# Reading a nanobody's grip on acyl carrier protein

## The target and its site

What is the target? It is acyl carrier protein, a small, strongly acidic protein that ferries growing fatty-acid chains between enzymes; the sequence used here may be one domain of it.

Target sequence: MEKTMEREEIIETIKGFLVEEFEVEEDLIEPNANLKETLDLDSLDYVDLVVIIESHFGFKVTAEDFTDIHTFEDFYNFVNNRLNG

The binder is a nanobody, a single antibody domain that makes its contacts through three loops, CDR1, CDR2 and CDR3. Residues in both chains are numbered sequentially along the sequence shown, not by an antibody scheme.

Starting nanobody: EVQLVESGGGLVQAGGSLGLSCSASGLTVSSYANGWYRQAPGKQREFVARITIRGRTKYADTVKGRFTISRDNAKNTVYLQMNSLKPEDTAVYYCSSDLPLGEEYWGQGTLVTVSS

Backbone model:
């Protein structure tokens, strides 16, 4: 079994780029918080987010991948499944 | 392999200007956060400027208003424009490309000397 990143490392990476690229306060990035509302995302921000995810994790995402991603915990699970699953 | 190569360093008179370049190979600069750091003799390396993947810029307080970081994706090059130079800006300047908790790359540095 080969893992590319541990779950905690994934979480820290996501928080890091959300704070740096989207200027969100780290304290607001809680597992059950709504991703779209917390980040105040619009359509242009999703394009940027796709690029940033590929840069940090090496896999591509699409708008359809975000259909079931509502909370930060959903986001962490999604990334974990793509890297490790 | 990844290489970052700084150029443009040299001797300049106080009050003058100098432009530094950082040419990258083996990576695409727009996929990384890019930065400039400097180290004066006998001092620790210190942050100068940073440009994020989205293009947001940050500067050390000591250089705000005088230095500008930029990026030319077509040339795969990061720049630092230094204006109103002071003797305390004398240092070896290093460019970097990094991701949070991930890859980190550094150039070998270019010397900037500001004379009074």
């Amino acid at each position: 079994m080969e893992k590319t990143m541990e779950r905690e490392e994934i979480i820290e990476t996501i928080k890091g780029f959300l704070v740096e690229e989207f200027e969100v306060e780290e304290d607001l990035i809680e597992p059950n918080a709504n991703l779209k509302e917390t980040l105040d995302l619009d359509s242009l921000d999703y394009v940027d987010l796709v690029v940033i995810i590929e840069s940090h994790f090496g896999f591509k995402v699409t708008a359809e991948d975000f259909t079931d991603i509502h909370t930060f915990e959903d986001f962490y699970n999604f990334v974990n499944n793509r890297l490790n699953g | 392999e990844v290489q970052l190569v700084e150029s443009g360093g040299g001797l300049v008179q106080a009050g003058g200007s100098l432009g530094l370049s950082c040419s990258a190979s083996g990576l695409t600069v727009s996929s990384y956060a890019n930065g400039w750091y400097r180290q004066a003799p006998g001092k620790q390396r210190e942050f100068v400027a940073r440009i994020t993947i989205r293009g947001r810029t940050k500067y050390a307080d000591t250089v705000k208003g005088r230095f500008t970081i930029s990026r030319d994706n077509a040339k795969n090059t990061v720049y630092l424009q230094m204006n109103s130079l002071k003797p305390e800006d004398t240092a070896v300047y290093y460019c970097s490309s990094d991701l949070p908790l991930g890859e980190e790359y550094w150039g070998q540095g270019t010397l900037v000397t500001v004379s009074s």

Where does it sit? In the starting model, CDR2 does most of the work. The binder's Arg50, Thr52, Ile53, Arg54 and Arg56 meet an acidic stretch of the target, Glu20, Glu21 and Glu23, and Arg54 also reaches the target's Asp45 and Asp48. Beside these acids lie greasier target residues, Phe22 and Ile52. CDR1 touches the target's Ser55, and CDR3 leans on its His56.

Every structure and every change in binding described here was calculated by a model; none was observed in an experiment. Each trial changes the best design so far, called the parent sequence.

## CDR1's edge and the arginines of CDR2

Trial 1 asks about the binder's Ser31 in CDR1, whose backbone hydrogen-bonds to the target's Ser55 while its small side chain adds little. What happens with Ser31→Phe?

Prediction: the change is predicted to bind better, and Phe31 joins the parent sequence. The backbone hydrogen bond to Ser55 remains, and the new ring rests against the target's Val51. A likely reason is that a large nonpolar side chain covers a nonpolar neighbor that serine left bare.

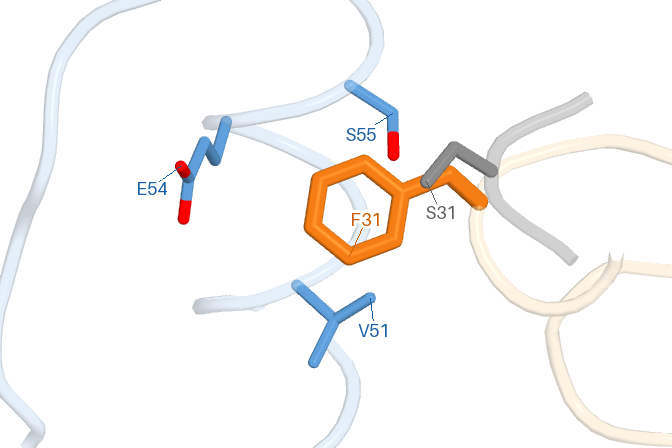
Close-up of Ser31→Phe near the target's Val51, Glu54 and Ser55, with the old side chain in gray, the new one in orange and the target's residues in blue. The close-ups each come from a single predicted structure, whose polar contacts are dashed; some don't hold up in repeat predictions, and the text doesn't count them.

Trial 2 pairs two changes, Arg50→Lys + Pro100→Arg. In the parent sequence, CDR2's Arg50 forms a salt bridge with the target's Glu20, and CDR3's Pro100 touches His56. Can lysine stand in for arginine while CDR3 gains a positive charge?

Prediction: the pair is a poorer predicted binder, so the parent sequence stays as it was. The model finds no reliable placement for either new side chain, so the contacts cannot say why. Lysine keeps the positive charge of arginine, yet the two changes came together and neither can be blamed alone.

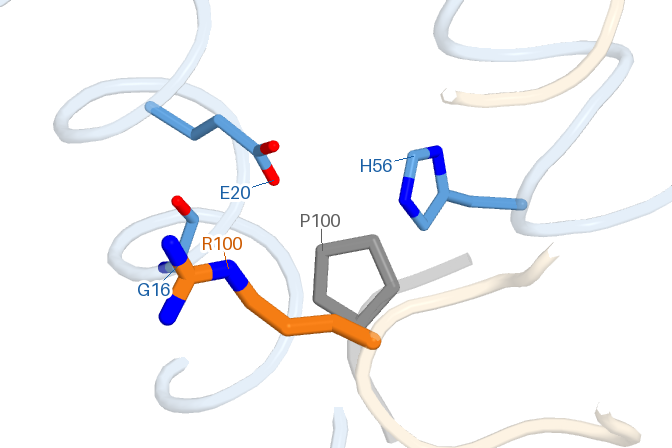
Close-up of Pro100→Arg, laid onto the earlier design's pose, with the target's Gly16, Glu20 and His56.

Trial 3 turns to Arg54, the busiest residue of CDR2. It forms salt bridges with the target's Asp45 and Asp48, hydrogen-bonds to Glu21, and lies against Phe22 and Ile52. Would a purely greasy side chain do, as in Arg54→Ile?

Prediction: the effect is negative, and Arg54 is kept. Isoleucine still touches Glu21, Asp48 and Ile52, and the backbone hydrogen bond to Glu21 survives, but both salt bridges and the contact with Phe22 are gone. The loss of positive charge between two aspartates probably accounts for much of this.

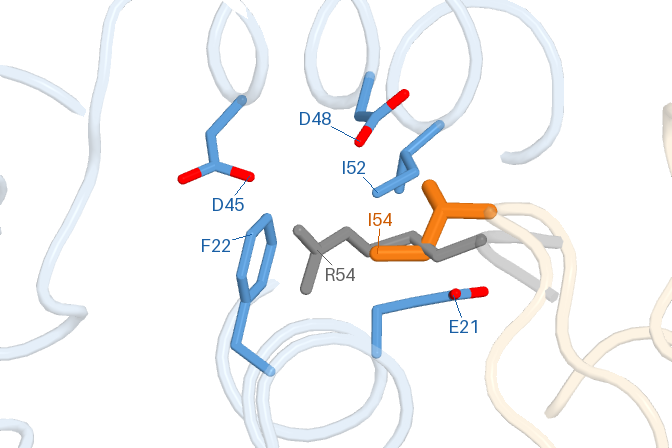
Close-up of Arg54→Ile with the target's Glu21, Phe22, Asp45, Asp48 and Ile52.

## The far end of CDR2 and the CDR1 shoulder

Trial 4 makes two neighboring changes, Gly55→Arg + Arg56→Val. Gly55 has no steady contact with the target, while Arg56 forms a salt bridge with Glu23 and hydrogen-bonds to the backbone of Glu21. What follows when the charge moves one place along the loop?

Prediction: the pair is expected to be a much stronger binder, and both changes are carried forward. This is surprising on contacts alone, since Val56 only touches Glu23 and Arg55 gains no steady partner. Small contacts appear elsewhere, such as the binder's Tyr32 against Ser55, while others disappear. The contacts do not explain the size of the gain, and the credit is shared.

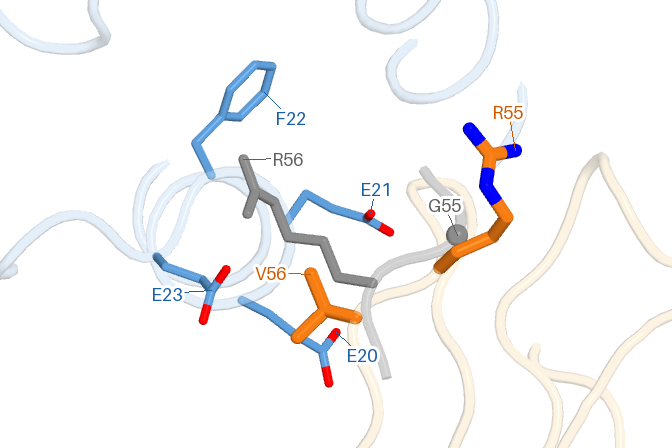
Close-up of Arg56→Val and Gly55→Arg with the target's Glu20, Glu21, Phe22 and Glu23.

Trial 5 looks at Ser30 in CDR1, which has no steady contact with the target. Does a negative charge matter there, as in Ser30→Glu?

Prediction: it is predicted to bind far worse, and Ser30 stays. Glu30 makes no steady contact either, though Tyr32 and Pro100 of the binder both lose their touch on Ser55. One plausible reason is charge: an added acid suits a strongly acidic target poorly, even without direct contact.

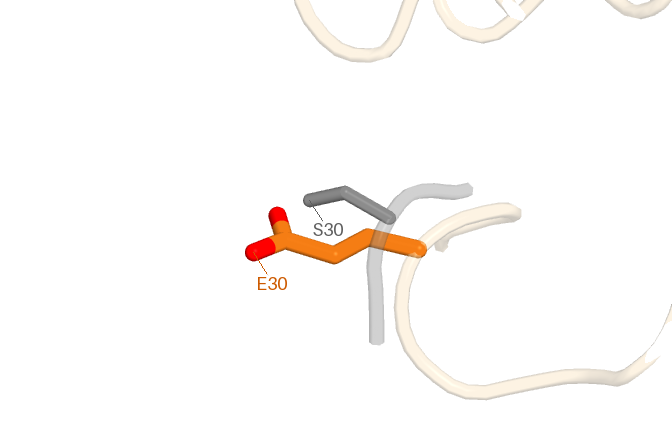
Close-up of Ser30→Glu, with no target residue close enough to be drawn.

Trial 6 returns to position 56, now with Arg55 beside it. If valine gives way to arginine again, Val56→Arg, does the old salt bridge help?

Prediction: the effect is strongly negative, and Val56 remains. The salt bridge with the target's Glu23 does come back, and the side chain still rests against that residue, so the listed contacts look richer than before. They do not explain the result. What the trial isolates is the preference itself: with Arg55 in place, the model favors valine over arginine at 56.

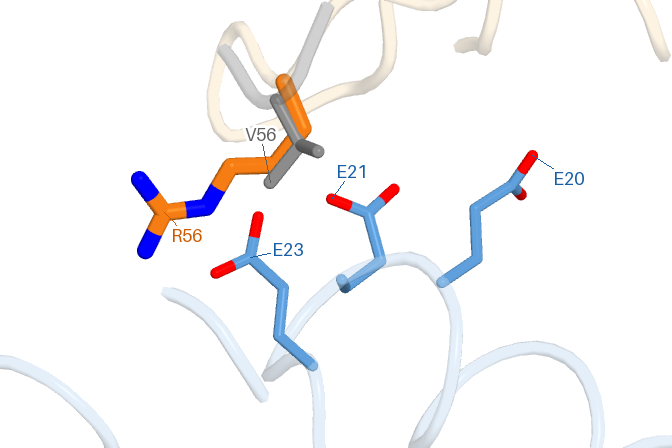
Close-up of Val56→Arg with the target's Glu20, Glu21 and Glu23.

## The serine and phenylalanine side of the site

Trial 7 concerns Tyr32 in CDR1, whose ring rests against the target's Ser55. What does a smaller aromatic ring do, as in Tyr32→His?

Prediction: this is a better predicted binder, and His32 enters the parent sequence. Yet His32 only grazes Ser55, and the binder's Pro100 loses its contact with the same serine. Fewer contacts accompany a better result, so the cause is not visible here.

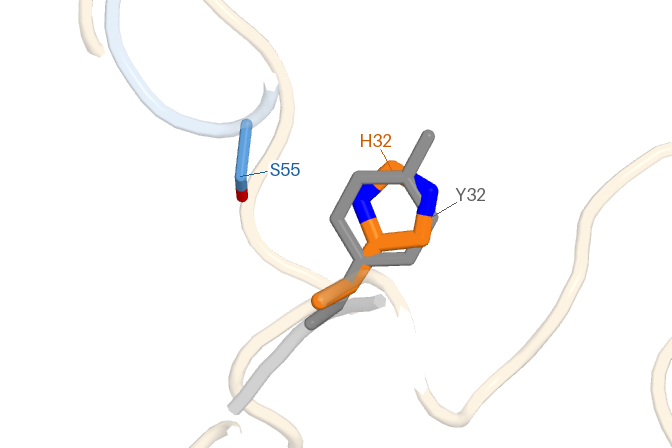
Close-up of Tyr32→His with the target's Ser55.

Trial 8 moves to CDR3, where Pro100 now lies against the target's Phe57 and Gly58. Would a bigger greasy side chain fill the area better, as in Pro100→Leu?

Prediction: it is expected to be a far weaker binder, and proline is retained. Leu100 keeps both contacts and adds His56, but the neighboring Leu101 loses its backbone hydrogen bond with His56 and its contact with Phe57. The bulkier residue seems to gain its own contact at its neighbor's expense.

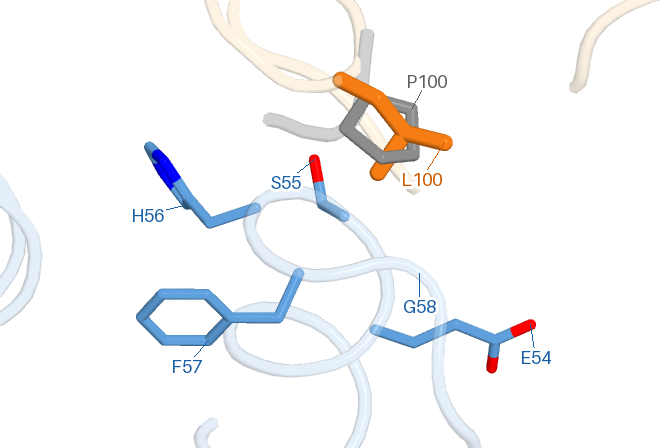
Close-up of Pro100→Leu with the target's Glu54, Ser55, His56, Phe57 and Gly58.

## The middle of CDR2 against the glutamates

Trial 9 tests Thr52, which touches the target's Glu20 and Glu21 and hydrogen-bonds to Glu21. Valine is similar in size but lacks the hydroxyl group. Does Thr52→Val matter?

Prediction: it is predicted to bind far worse, and Thr52 is kept. The model no longer places this side chain reliably. Since size hardly changes, the lost ability to hydrogen-bond is the likeliest reason.

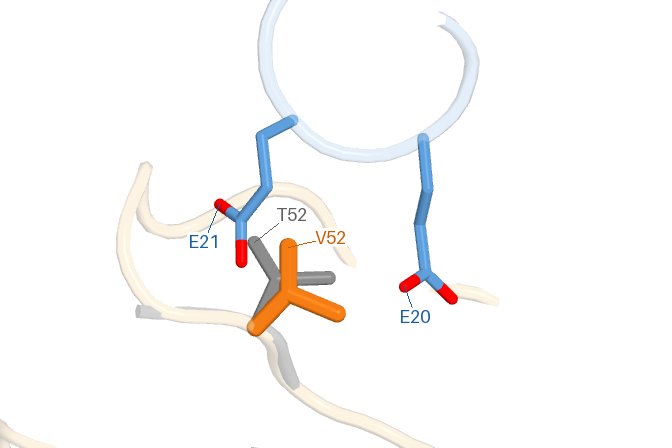
Close-up of Thr52→Val, laid onto the earlier design's pose, with the target's Glu20 and Glu21.

Trial 10 combines Arg54→Asn + Val56→Tyr. Arg54 holds its salt bridges with Asp45 and Asp48, and Val56 touches Glu23. Can a shorter polar residue at 54 and a large ring at 56 replace them?

Prediction: the combined effect is strongly negative, and the parent sequence is unchanged. Neither new side chain has a trustworthy position. Asparagine carries no charge to offer the aspartates, which may contribute, but the tyrosine's share cannot be separated.

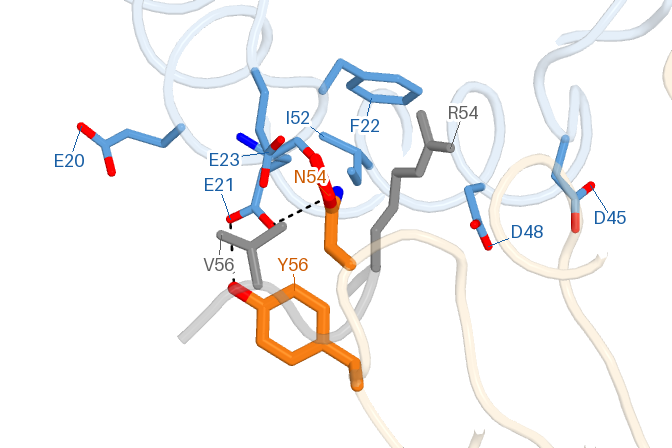
Close-up of Arg54→Asn and Val56→Tyr with the target's Glu20, Glu21, Phe22, Glu23, Asp45, Asp48 and Ile52.

Trial 11 pairs Ser30→Tyr + Arg50→Leu. Ser30 only skims the target's Val51, while Arg50 lies against Glu20 and forms a salt bridge with it. What if both positions become larger or greasier, at the price of one positive charge?

Prediction: the pair is a much poorer predicted binder, so neither change is kept. Both new side chains lack a dependable placement. Leucine cannot form a salt bridge with Glu20, a plausible part of the loss, though Tyr30 arrived at the same time.

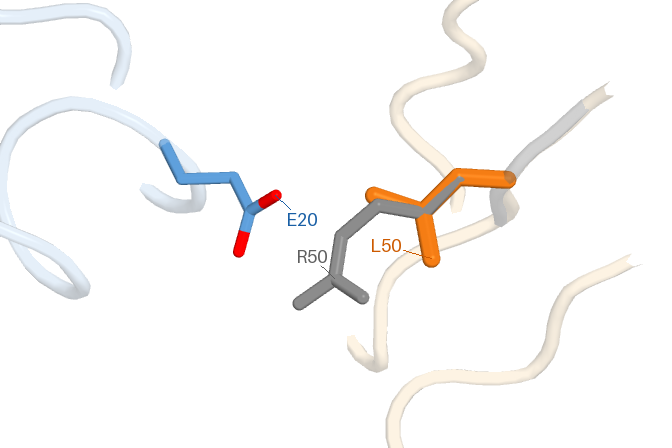
Close-up of Arg50→Leu, laid onto the earlier design's pose, with the target's Glu20.

## CDR1 again, and the greasy contact of CDR2

Trial 12 joins Phe31→Arg + Glu103→Arg. Phe31 rests against the target's Val51, with its backbone hydrogen-bonded to Ser55; Glu103 in CDR3 has no steady contact. What does more positive charge do at these two places?

Prediction: the pair is predicted to bind better, and both arginines are carried forward. Arg31 still touches Val51 and gains a salt bridge with Glu54, while the backbone hydrogen bond to Ser55 is lost. Arg103 finds no steady partner. Positive charge facing an acidic protein is a reasonable explanation, but the two changes share the credit.

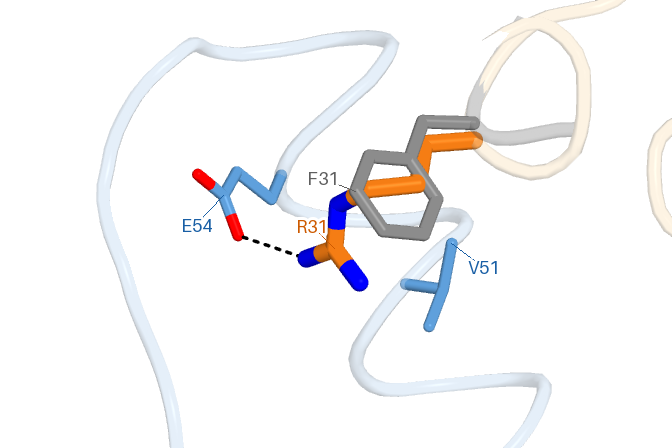
Close-up of Phe31→Arg with the target's Val51 and Glu54.

Trial 13 examines Ile53 at the tip of CDR2, which lies against the target's Val51 and Ile52 and hydrogen-bonds to Glu21 through its backbone. Can a smaller, more polar residue serve, as in Ile53→Thr?

Prediction: it is expected to be a far weaker binder, and Ile53 stays. The backbone hydrogen bond and the contact with Ile52 persist, but Val51 is no longer touched. Threonine probably offers too little nonpolar surface here.

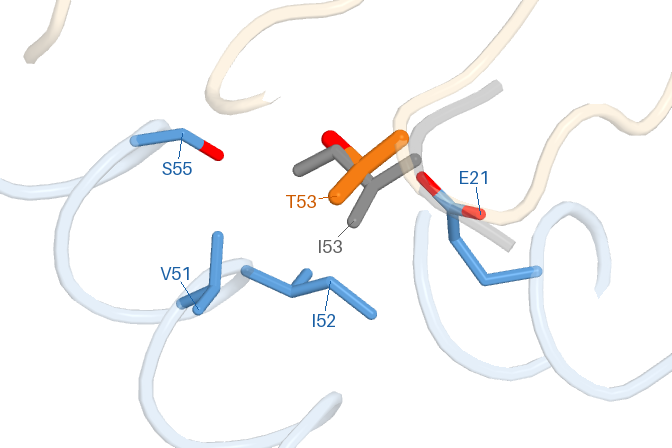
Close-up of Ile53→Thr with the target's Glu21, Val51, Ile52 and Ser55.

Trial 14 combines Arg31→Phe + Thr52→Leu. The first restores an earlier side chain in place of the one bridging Glu54; the second puts a larger greasy residue where Thr52 hydrogen-bonds to Glu21. How does the pair fare?

Prediction: the effect is strongly negative, and the parent sequence holds. Phe31 recovers the backbone hydrogen bond to Ser55 but gives up the salt bridge. Leu52 still touches Glu20 and Glu21 without the hydrogen bond, and Arg50 loses its contact with Glu20. Lost polar partners on both sides fit the result, with no way to divide the blame.

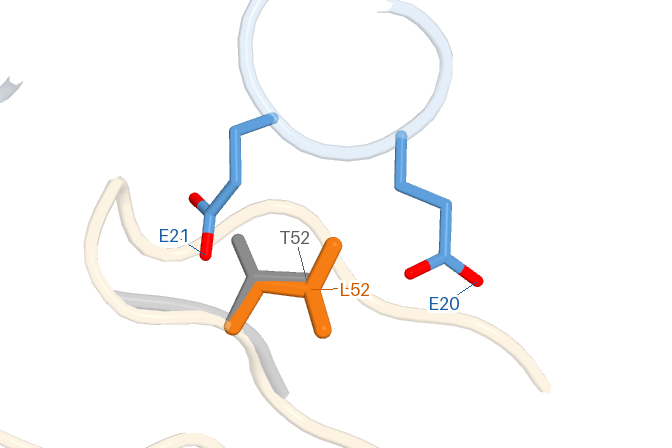
Close-up of Thr52→Leu with the target's Glu20 and Glu21.

## CDR3 and the anchors of CDR2

Trial 15 pairs Arg50→His + Pro100→Tyr. Arg50 bridges Glu20, and Pro100 touches Gly58. Can a broad aromatic ring in CDR3 make up for a weaker base in CDR2?

Prediction: the pair is predicted to bind far worse, and both original residues stay. Tyr100 gains much, touching His56, Phe57 and Gly58 and forming a backbone hydrogen bond with Ser55. But His50 merely brushes Glu20, its salt bridge gone, and Leu101 loses Phe57. Those losses may outweigh the gains, though the two changes are not separated.

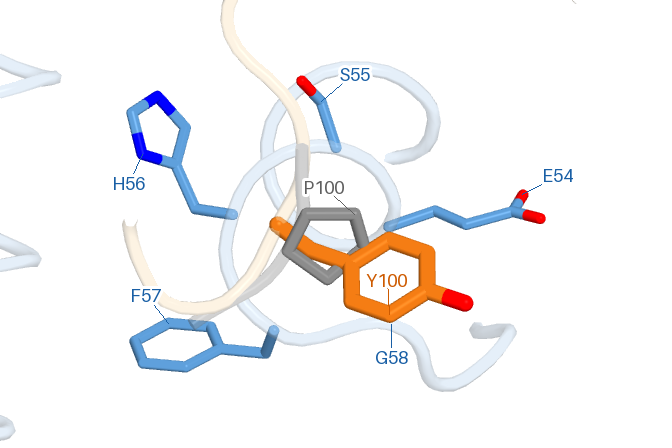
Close-up of Pro100→Tyr with the target's Glu54, Ser55, His56, Phe57 and Gly58.

Trial 16 asks about Arg54 once more, still bridging Asp45 and Asp48. Is a smaller, more weakly basic ring enough, as in Arg54→His?

Prediction: this is a much poorer predicted binder, and Arg54 remains. The model gives His54 no settled position. Histidine is shorter and often uncharged, so it is likely a weak substitute for arginine between two aspartates.

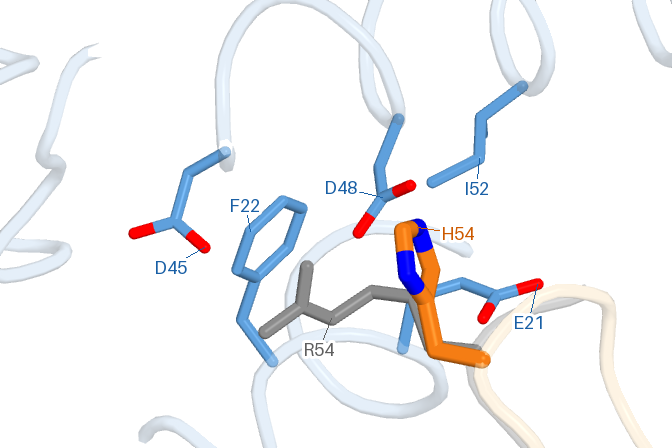
Close-up of Arg54→His, laid onto the earlier design's pose, with the target's Glu21, Phe22, Asp45, Asp48 and Ile52.

Trial 17 makes two conservative changes, Ile53→Leu + Leu101→Val. Ile53 touches Val51 and Ile52; Leu101 lies against the target's Met5 and Phe57 and shares a backbone hydrogen bond with His56. Does greasy-for-greasy leave binding intact?

Prediction: the effect is strongly negative, and neither change is kept. Leu53 preserves every listed contact of isoleucine. Val101 keeps its backbone hydrogen bond but loses Met5 and Phe57, and Arg50 loses its contact with Glu20. The smaller valine may reach less of the surface, yet leucine's part remains unknown.

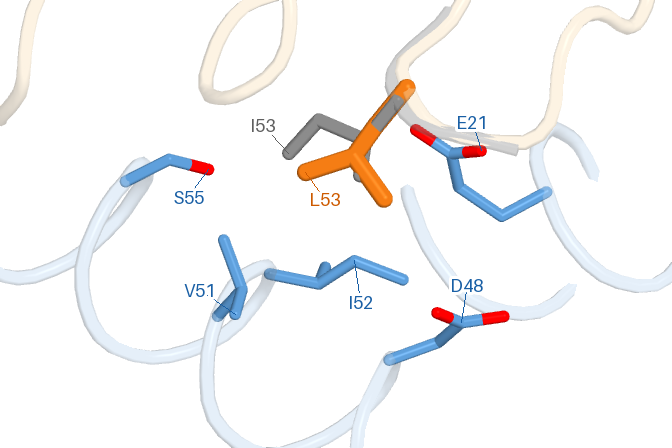
Close-up of Ile53→Leu with the target's Glu21, Asp48, Val51, Ile52 and Ser55.

## The design that remains

The overall best is the parent sequence set by trial 12. It differs from the start by Ser31→Arg, Tyr32→His, Gly55→Arg, Arg56→Val and Glu103→Arg, and is predicted to bind far better than the starting design.

Final nanobody: EVQLVESGGGLVQAGGSLGLSCSASGLTVSRHANGWYRQAPGKQREFVARITIRRVTKYADTVKGRFTISRDNAKNTVYLQMNSLKPEDTAVYYCSSDLPLGREYWGQGTLVTVSS

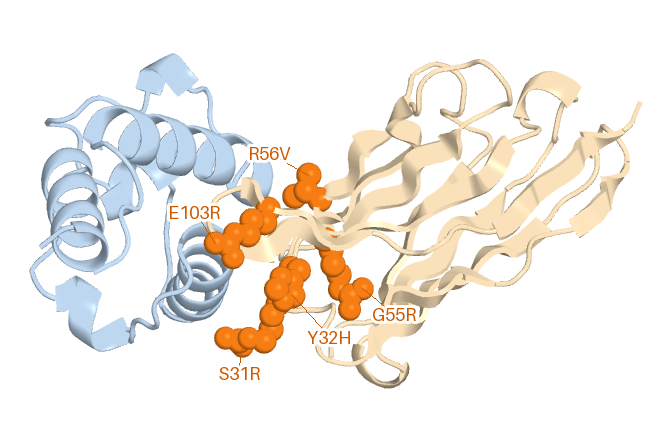
The whole final complex, with the target in pale blue, the binder in pale orange and the side chains that differ from the start as orange spheres.

## What this target wants from a binder

The predictions favor a CDR2 that meets acid with base. Position 54 wants arginine, facing Asp45 and Asp48: isoleucine and histidine each fall short alone, and asparagine does so in a pair. Position 50 also appears to want arginine, against Glu20, but lysine, leucine and histidine were all tried alongside other changes, so that lesson is softer.

Between these arginines, position 52 favors threonine, small and able to hydrogen-bond to Glu21. Valine fails alone, leucine in a pair. Position 53 favors isoleucine against Val51 and Ile52; threonine fails alone, while leucine's failure is shared. Position 56 favors valine over arginine once Arg55 is present, for reasons the contacts do not show.

In CDR1, position 31 gains from phenylalanine over serine, and then from arginine, though that second step came with Arg103. Histidine is favored over tyrosine at 32, without a clear cause. In CDR3, proline at 100 is favored over leucine, and arginine and tyrosine fare badly there in pairs. Leucine at 101 looks worth keeping for its reach to Met5 and Phe57, although valine was tested only in company.

What should be avoided? Chiefly, added negative charge near the site, as Glu30 suggests, and the loss of arginines that face the target's acids. Nor should contacts simply be counted: Arg56 regains a salt bridge and Leu100 a new neighbor, yet both are predicted to bind far worse.